Editing a minibinder against a bacterial CBS domain-containing protein

The target is a bacterial CBS domain-containing protein.

Target sequence: MEIGEIVELVMEREVPTVSEACSLEAVMNTMHSFQHSRLVYVVNEKKELTGTISLDMLVRHILPHKFEPRIHPRRLLGMVTHETARDIMLKKPVTATEDEDVELVLKRMIDANVKEIAILNSKRKVITDLTMLDLLKSLPDL

Starting binder sequence: SRREEIDIIRRYFRRVISDAEFDRLIRSLARGEYGGDAERVERRLDALRAAGRLSDREVVFFKLFILYLYDLLN

Predicted structure:
Amino acid sequence: MEIGEIVELVMEREVPTVSEACSLEAVMNTMHSFQHSRLVYVVNEKKELTGTISLDMLVRHILPHKFEPRIHPRRLLGMVTHETARDIMLKKPVTATEDEDVELVLKRMIDANVKEIAILNSKRKVITDLTMLDLLKSLPDL
Amino acid sequence: SRREEIDIIRRYFRRVISDAEFDRLIRSLARGEYGGDAERVERRLDALRAAGRLSDREVVFFKLFILYLYDLLN
Repeated sequence: MEIGEIVELVMEREVPTVSEACSLEAVMNTMHSFQHSRLVYVVNEKKELTGTISLDMLVRHILPHKFEPRIHPRRLLGMVTHETARDIMLKKPVTATEDEDVELVLKRMIDANVKEIAILNSKRKVITDLTMLDLLKSLPDL
Repeated sequence: SRREEIDIIRRYFRRVISDAEFDRLIRSLARGEYGGDAERVERRLDALRAAGRLSDREVVFFKLFILYLYDLLN
């Protein structure tokens, strides 16, 4: 079974993406608008995937140090708007293509300790994302 | 630590809800219950925005904090 067969089953799901140059406020808004998505994909000017930002990465980045307990929320939010998605993203995300074998991709996800994977086309653009559960459901002997 | 993160987030939520309401929210989230209390707090955030007490950006910020707390506790 190939990844492309699973992609057909989930293909109406929009993937949250942002440009590398967008503000962290725009990242927050994108994550919120995708029904509380926990992951956002970062793309360059050619729309190629270059990184990811998770909810926990975003929140931990904007939480004050324990020695700054008096930071007003508006000042904290202002600090966030000075950085871009590129500044905080996790680089070199784990990816797969539609013609790859599901079991091999599942092993790659396990080995990399990732629960979600971006599926790329031949132009390195994100077609969709898949969860480990999406892959596991495709395996009939579970 | 998880406790330290929750305490930091509680401090920000004092503009929105009481400590007792925050404790109730935390207990509900820890039981895997996103509905009820989280929806009530989100409605209060929307009301504060409508009243000019919170900006659009602040409301998104607090809603993401609720989601973060849910994941942290589960």

All structures and binding effects described here are predicted by computer, and none has been measured in a laboratory.

What does Y70F do to the starting binder? The modelled interface is about as good as before. Binder Tyr70 only grazes target Arg38, as does phenylalanine, so the hydroxyl seems to matter little. The starting sequence remains the working design.

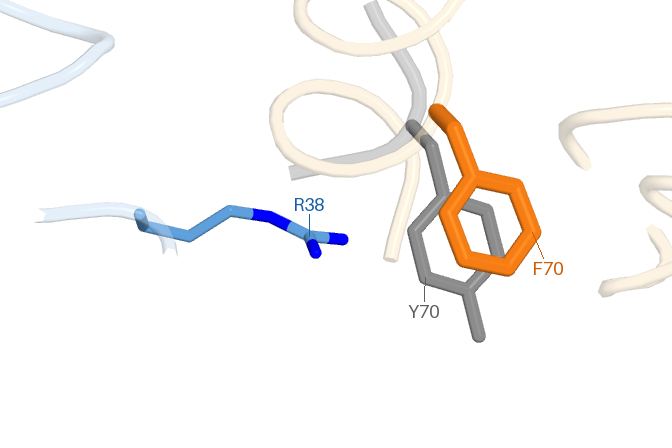
Y70F beside target Arg38, with the old side chain in gray, the new one in orange and target residues in blue. These views use one predicted model apiece and draw its polar contacts as dashes; the text counts only contacts that most of the models share.

How does a mutant with R57Q and Y68S compare? It is level by the score and is not kept. Binder Arg57 forms a salt bridge with target Glu25, which glutamine trades for a hydrogen bond to Asn29. Binder Tyr68 lies against target Leu55, Asp56 and Val59 and hydrogen-bonds to Arg60, while serine reaches only Val59. Neither original side chain appears essential here.

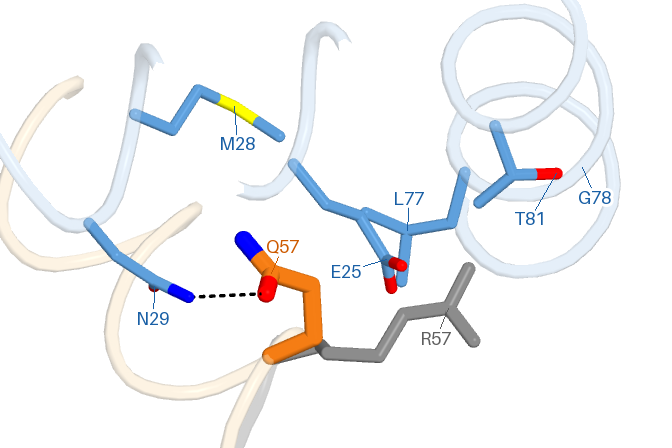
R57Q with target Glu25, Met28, Asn29 and Leu77.

What about Y68N on its own? Predicted binding is essentially unchanged, and the working design stays. Asparagine still touches target Leu55 and Val59 but gives up Asp56 and Arg60. New contacts from the binder's first helix to target Leu63 and Phe67 may offset the loss.

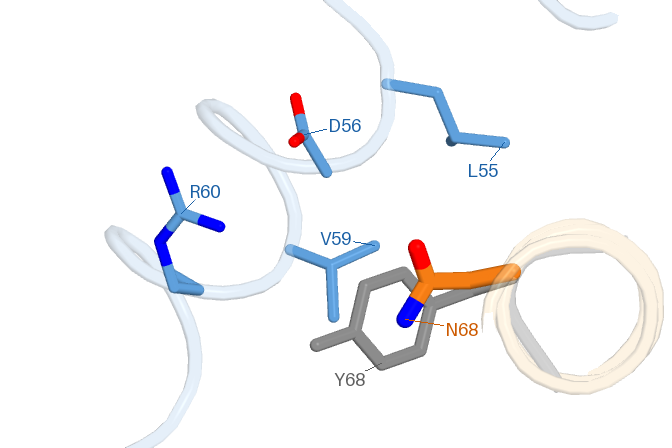
Y68N with target Leu55, Asp56, Val59 and Arg60.

What follows from L67Y? The modelled interface deteriorates, and the edit is dropped. Binder Leu67, in the fourth helix, rests against target Arg38 and Leu55. The mutant cannot be placed reliably on the target, so it is only an inference that a ring is too bulky here.

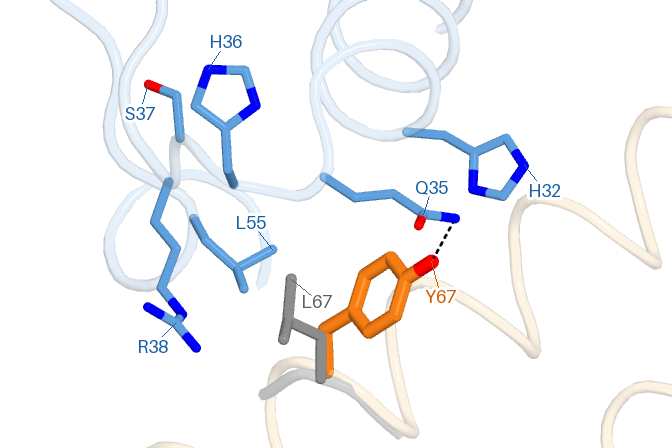
L67Y with target His32, Ser37, Arg38 and Leu55.

How do Y12H, R57Y and F61V fare together? They make no clear difference by the score and are set aside. Binder Tyr12 contacts target Pro64, Pro73 and Leu76; histidine loses Pro64 but hydrogen-bonds to the Pro73 backbone. Binder Tyr57 lies against target Glu25 and Met28, with no salt bridge. Binder Phe61 meets target Met28, Ile62 and Leu76, and the smaller valine keeps the first two. Gains and losses may be cancelling.

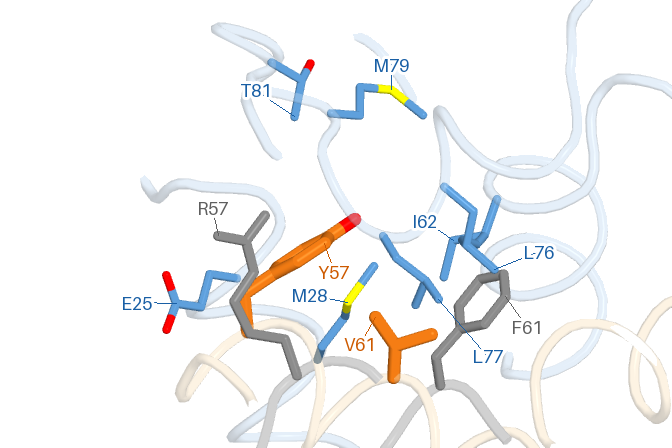
R57Y and F61V with target Glu25, Met28, Ile62 and Leu76.

What happens with Y12S and L67F? This mutant is expected to be a weaker binder and is discarded. Its position on the target is uncertain. Serine removes the ring that covered target Pro73 and Leu76, while phenylalanine brings one to binder position 67. The latter echoes L67Y, though either edit could be responsible.

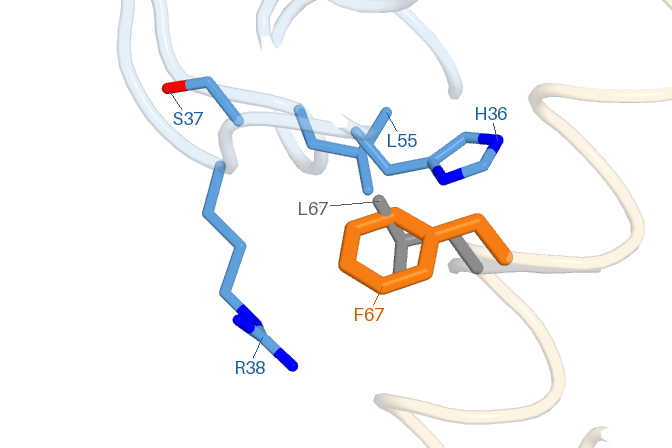
L67F with target His36, Ser37, Arg38 and Leu55.

What is the effect of R11K, Y12F and D71I? The mutant is inferior by the score, so none is adopted. No dependable model of the complex emerges. The first two edits are chemically mild, but isoleucine cannot make the salt bridge that joins binder Asp71 to target Arg38. That is a plausible cause, untested on its own.

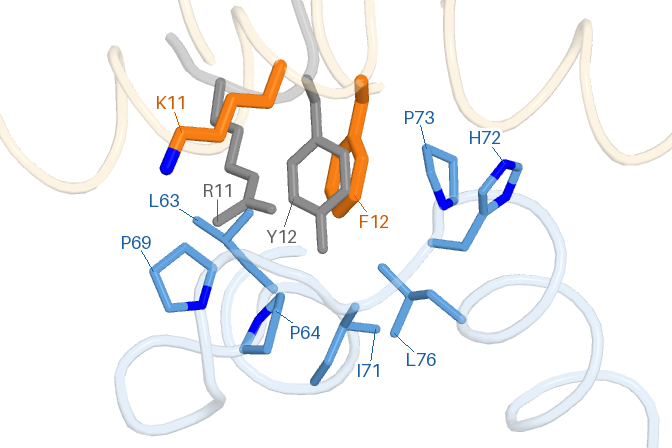
Y12F and R11K with target Pro64, Pro69, Pro73 and Leu76.

Where do R57Y and E58I leave the design? The modelled interface holds steady, and the pair is not retained. The binder gives up two salt bridges, from Arg57 to target Glu25 and from Glu58 to target Arg74. In exchange, tyrosine adds contacts with target Met28 and Val80, and isoleucine meets Leu76. Nonpolar contact seems able to stand in for charge pairing here.

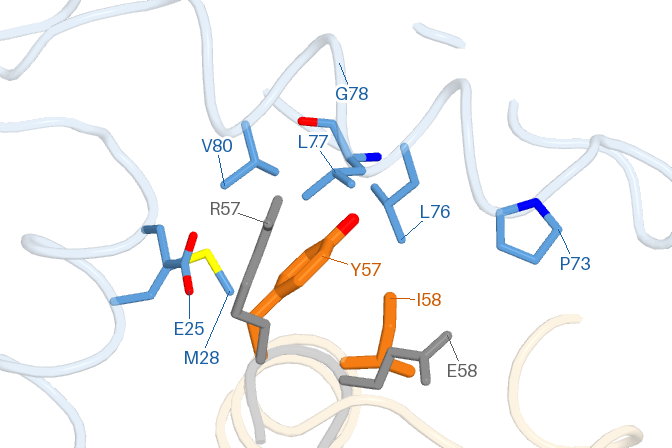
R57Y and E58I with target Glu25, Met28, Leu76 and Val80.

What does F61L change? The modelled interface improves greatly, and this mutant becomes the working design. Where phenylalanine met target Met28, Ile62 and Leu76, leucine meets Met28 and Leu77. The binder's first helix also finds new partners, with Ile8 reaching target Lys66, Ile9 reaching Leu63 and Arg11 reaching Phe67. A flexible, medium-sized side chain may suit this hydrophobic patch better than a rigid ring, letting both helices settle.

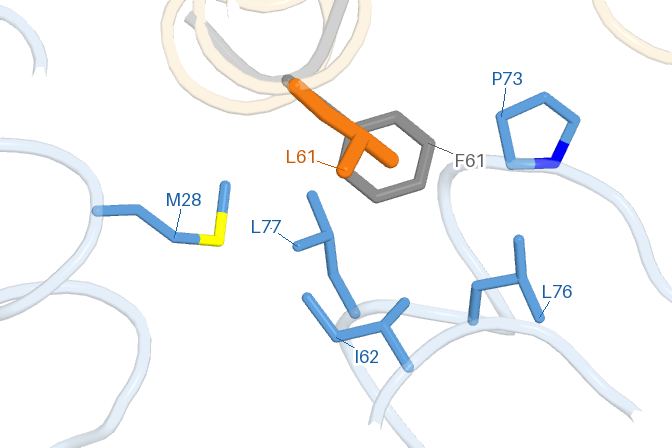
F61L with target Met28, Ile62, Leu76 and Leu77.

What comes of adding E5R and D37E? The mutant is expected to be a stronger binder, and both edits join the working design. Binder Glu5 formed a salt bridge with target Arg60, whereas arginine only brushes Arg60 and Leu63. Binder position 37, in the third helix, has no lasting contact with the target before or after. The contacts do not explain the gain, and neither edit can be credited alone.

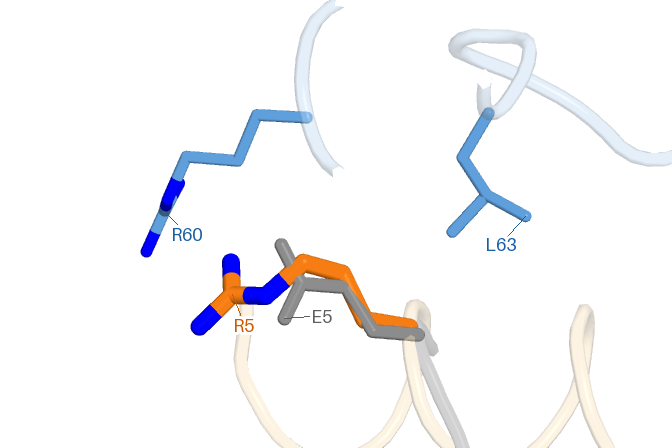
E5R with target Arg60 and Leu63.

How does the design respond to R11H and Y12W? Its modelled interface deteriorates, and both edits are rejected. Binder Arg11 and Tyr12 each touched target Phe67. Histidine turns instead to Pro69, hydrogen-bonding to its backbone, and tryptophan keeps Leu63, Pro73 and Leu76 but not Phe67. Binder Ile8 also loses target Leu63 and Lys66, suggesting a looser hold on this loop.

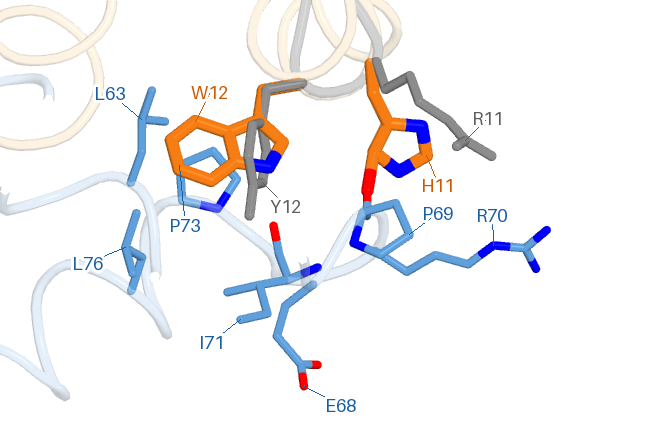
Y12W and R11H with target Leu63, Pro69, Pro73 and Leu76.

And R11D with E58T and V60I? Predicted binding is weaker, so the working design stands. Binder Ile60 touches target Met28 and His32 just as valine did. Asp11, however, leaves target Phe67, Thr58 cannot keep the salt bridge to target Arg74, and Ile8 loses three loop contacts. Since the Arg74 bridge was lost earlier at no net cost, the loop is the likelier explanation.

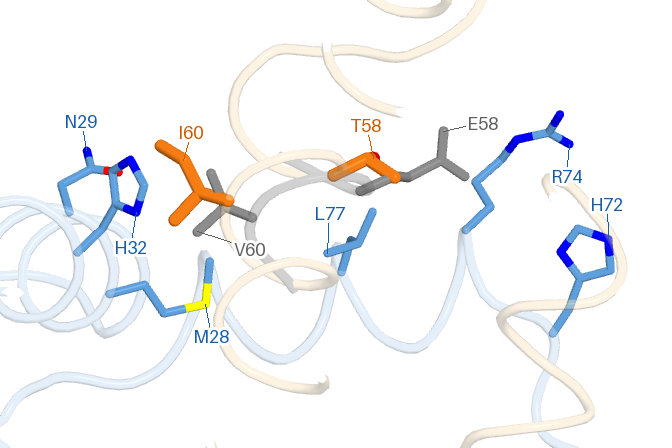
V60I and E58T with target Met28, His32, Arg74 and Leu77.

What do I9F, V60R and L61R produce? The mutant is far inferior by the score and is abandoned. Its binding arrangement is too uncertain to read. Binder Ile9 had touched target Leu63, and Val60 and Leu61 had both covered target Met28. Burying two charges against that nonpolar surface is probably costly, though the larger Phe9 may contribute.

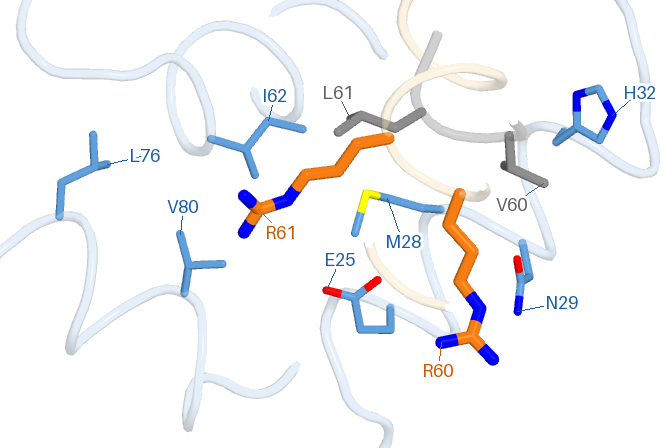
L61R and V60R with target Met28, His32, Ile62 and Leu76.

How about E58G, L64I and Y68L? The modelled interface deteriorates sharply, and the edits are left behind. Again the binder has no trustworthy placement. Binder Leu64 had nestled among target Met28, His32 and Leu55, where isoleucine's different branching may fit poorly. Glycine could also destabilize the fourth helix. Binder position 68 tolerated smaller residues earlier, but the three effects cannot be separated.

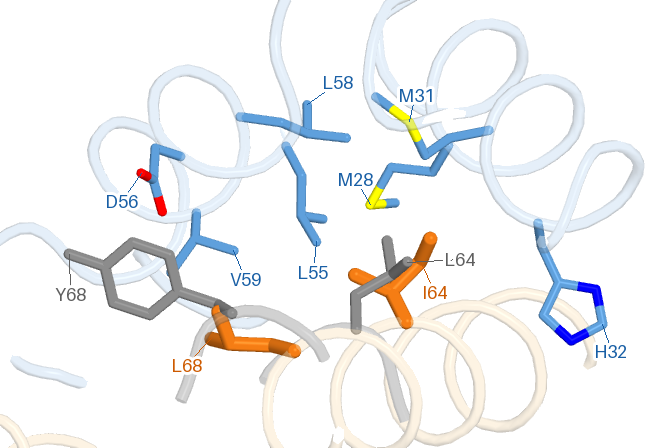
L64I and Y68L with target Met28, His32, Leu55 and Val59.

What does R57V do alone? The mutant ties by the score and is not carried forward. Valine loses the salt bridge to target Glu25 and the contact with Leu77, but still touches Glu25 and gains Met28. Once more, binder position 57 seems not to need a charge.

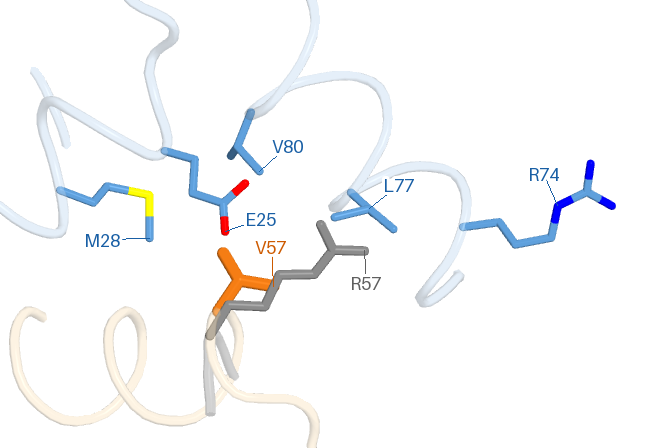
R57V with target Glu25, Met28, Leu77 and Val80.

What results from Y12I, E58A and L61K? This is expected to be a much weaker binder, and the working design is unchanged. Binder Ile12 contacts target Leu76 and Leu77, losing tyrosine's hold on Leu63, Phe67 and Pro73. Ala58 forfeits target Arg74. Lys61 hydrogen-bonds to the backbone of target Leu77 and Met79, which may not repay placing a charge in a hydrophobic site. Any of the three could share the blame.

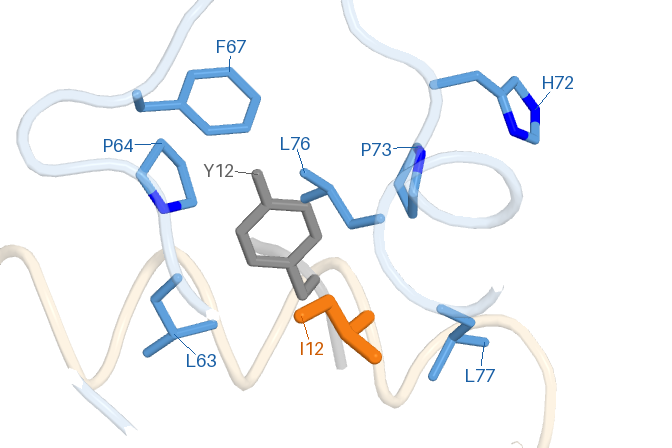
Y12I with target Leu63, Phe67, Pro73, Leu76 and Leu77.

How does the combination of R11K, R57V and F65A perform? It is superior by the score, and all three enter the working design. Binder Lys11 keeps arginine's contact with target Phe67, and Val57 leaves target Glu25 and Leu77 for Met28 and Val80. Ala65 gives up phenylalanine's contacts with target Val59 and Leu63. Meanwhile, binder Arg5 gains a hydrogen bond to the target Leu63 backbone, Ile8 reaches His65 and Leu61 reaches Ile62. Removing a ring may let the binder settle differently. R57V alone was neutral, so the gain presumably needs at least one of the other edits.

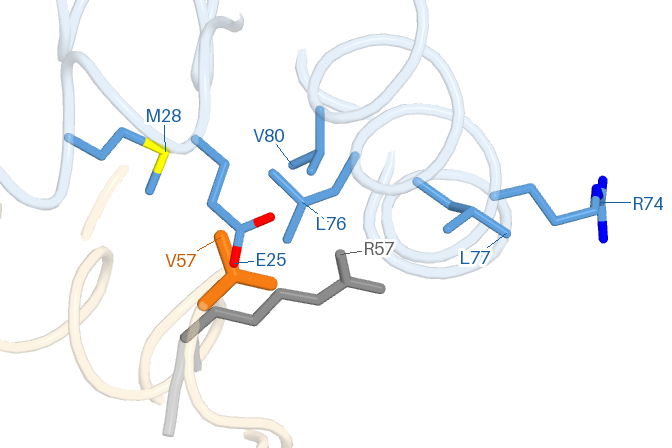
R57V with target Glu25, Met28, Leu76 and Val80.

What is the effect of L61Y? The modelled interface deteriorates severely, and leucine stays. Tyrosine keeps target Met28 and Ile62 but loses Leu76, and binder Arg5 loses its backbone hydrogen bond. Together with F61L, this suggests that an aromatic ring fits here less well than leucine.

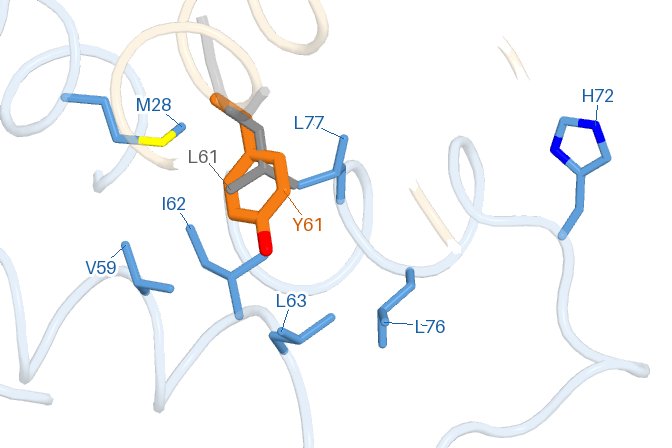
L61Y with target Met28, Ile62, Leu63 and Leu76.

The best design overall carries E5R, R11K, D37E, R57V, F61L and F65A. It is far superior to the start by the score, and its interface is predicted with confidence.

Final binder sequence: SRRERIDIIRKYFRRVISDAEFDRLIRSLARGEYGGEAERVERRLDALRAAGRLSDVEVVLFKLAILYLYDLLN

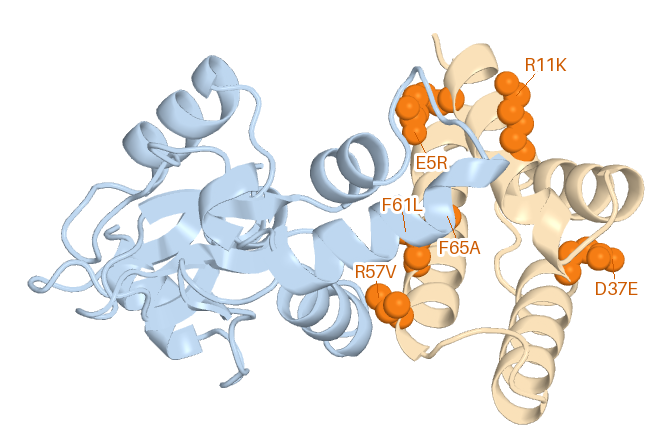
The final complex, with the target in pale blue, the binder in pale orange and side chains that differ from the start as orange spheres.

Against this target, the predictions favor a largely nonpolar face on the binder's fourth helix. The clearest preference is leucine at position 61, against target Met28, Ile62 and Leu76. Beside it, binder Val60 and Leu64 cover target Met28 and His32, while Leu67 and a negatively charged Asp71 meet target Arg38. The evidence for positions 60, 64 and 71 comes only from combined edits.

On the first helix, the predictions favor Ile8, Tyr12 and a long basic residue at position 11, which together hold the target loop around Leu63 and Phe67. Binder positions 57, 68 and 70 are more forgiving, position 65 can be small, and the salt bridges to target Glu25 and Arg60 appear dispensable. The models argue against aromatic rings at binder positions 61 and 67 and, less directly, against charges at 60 or 61 and edits that pull the first helix away from the target loop.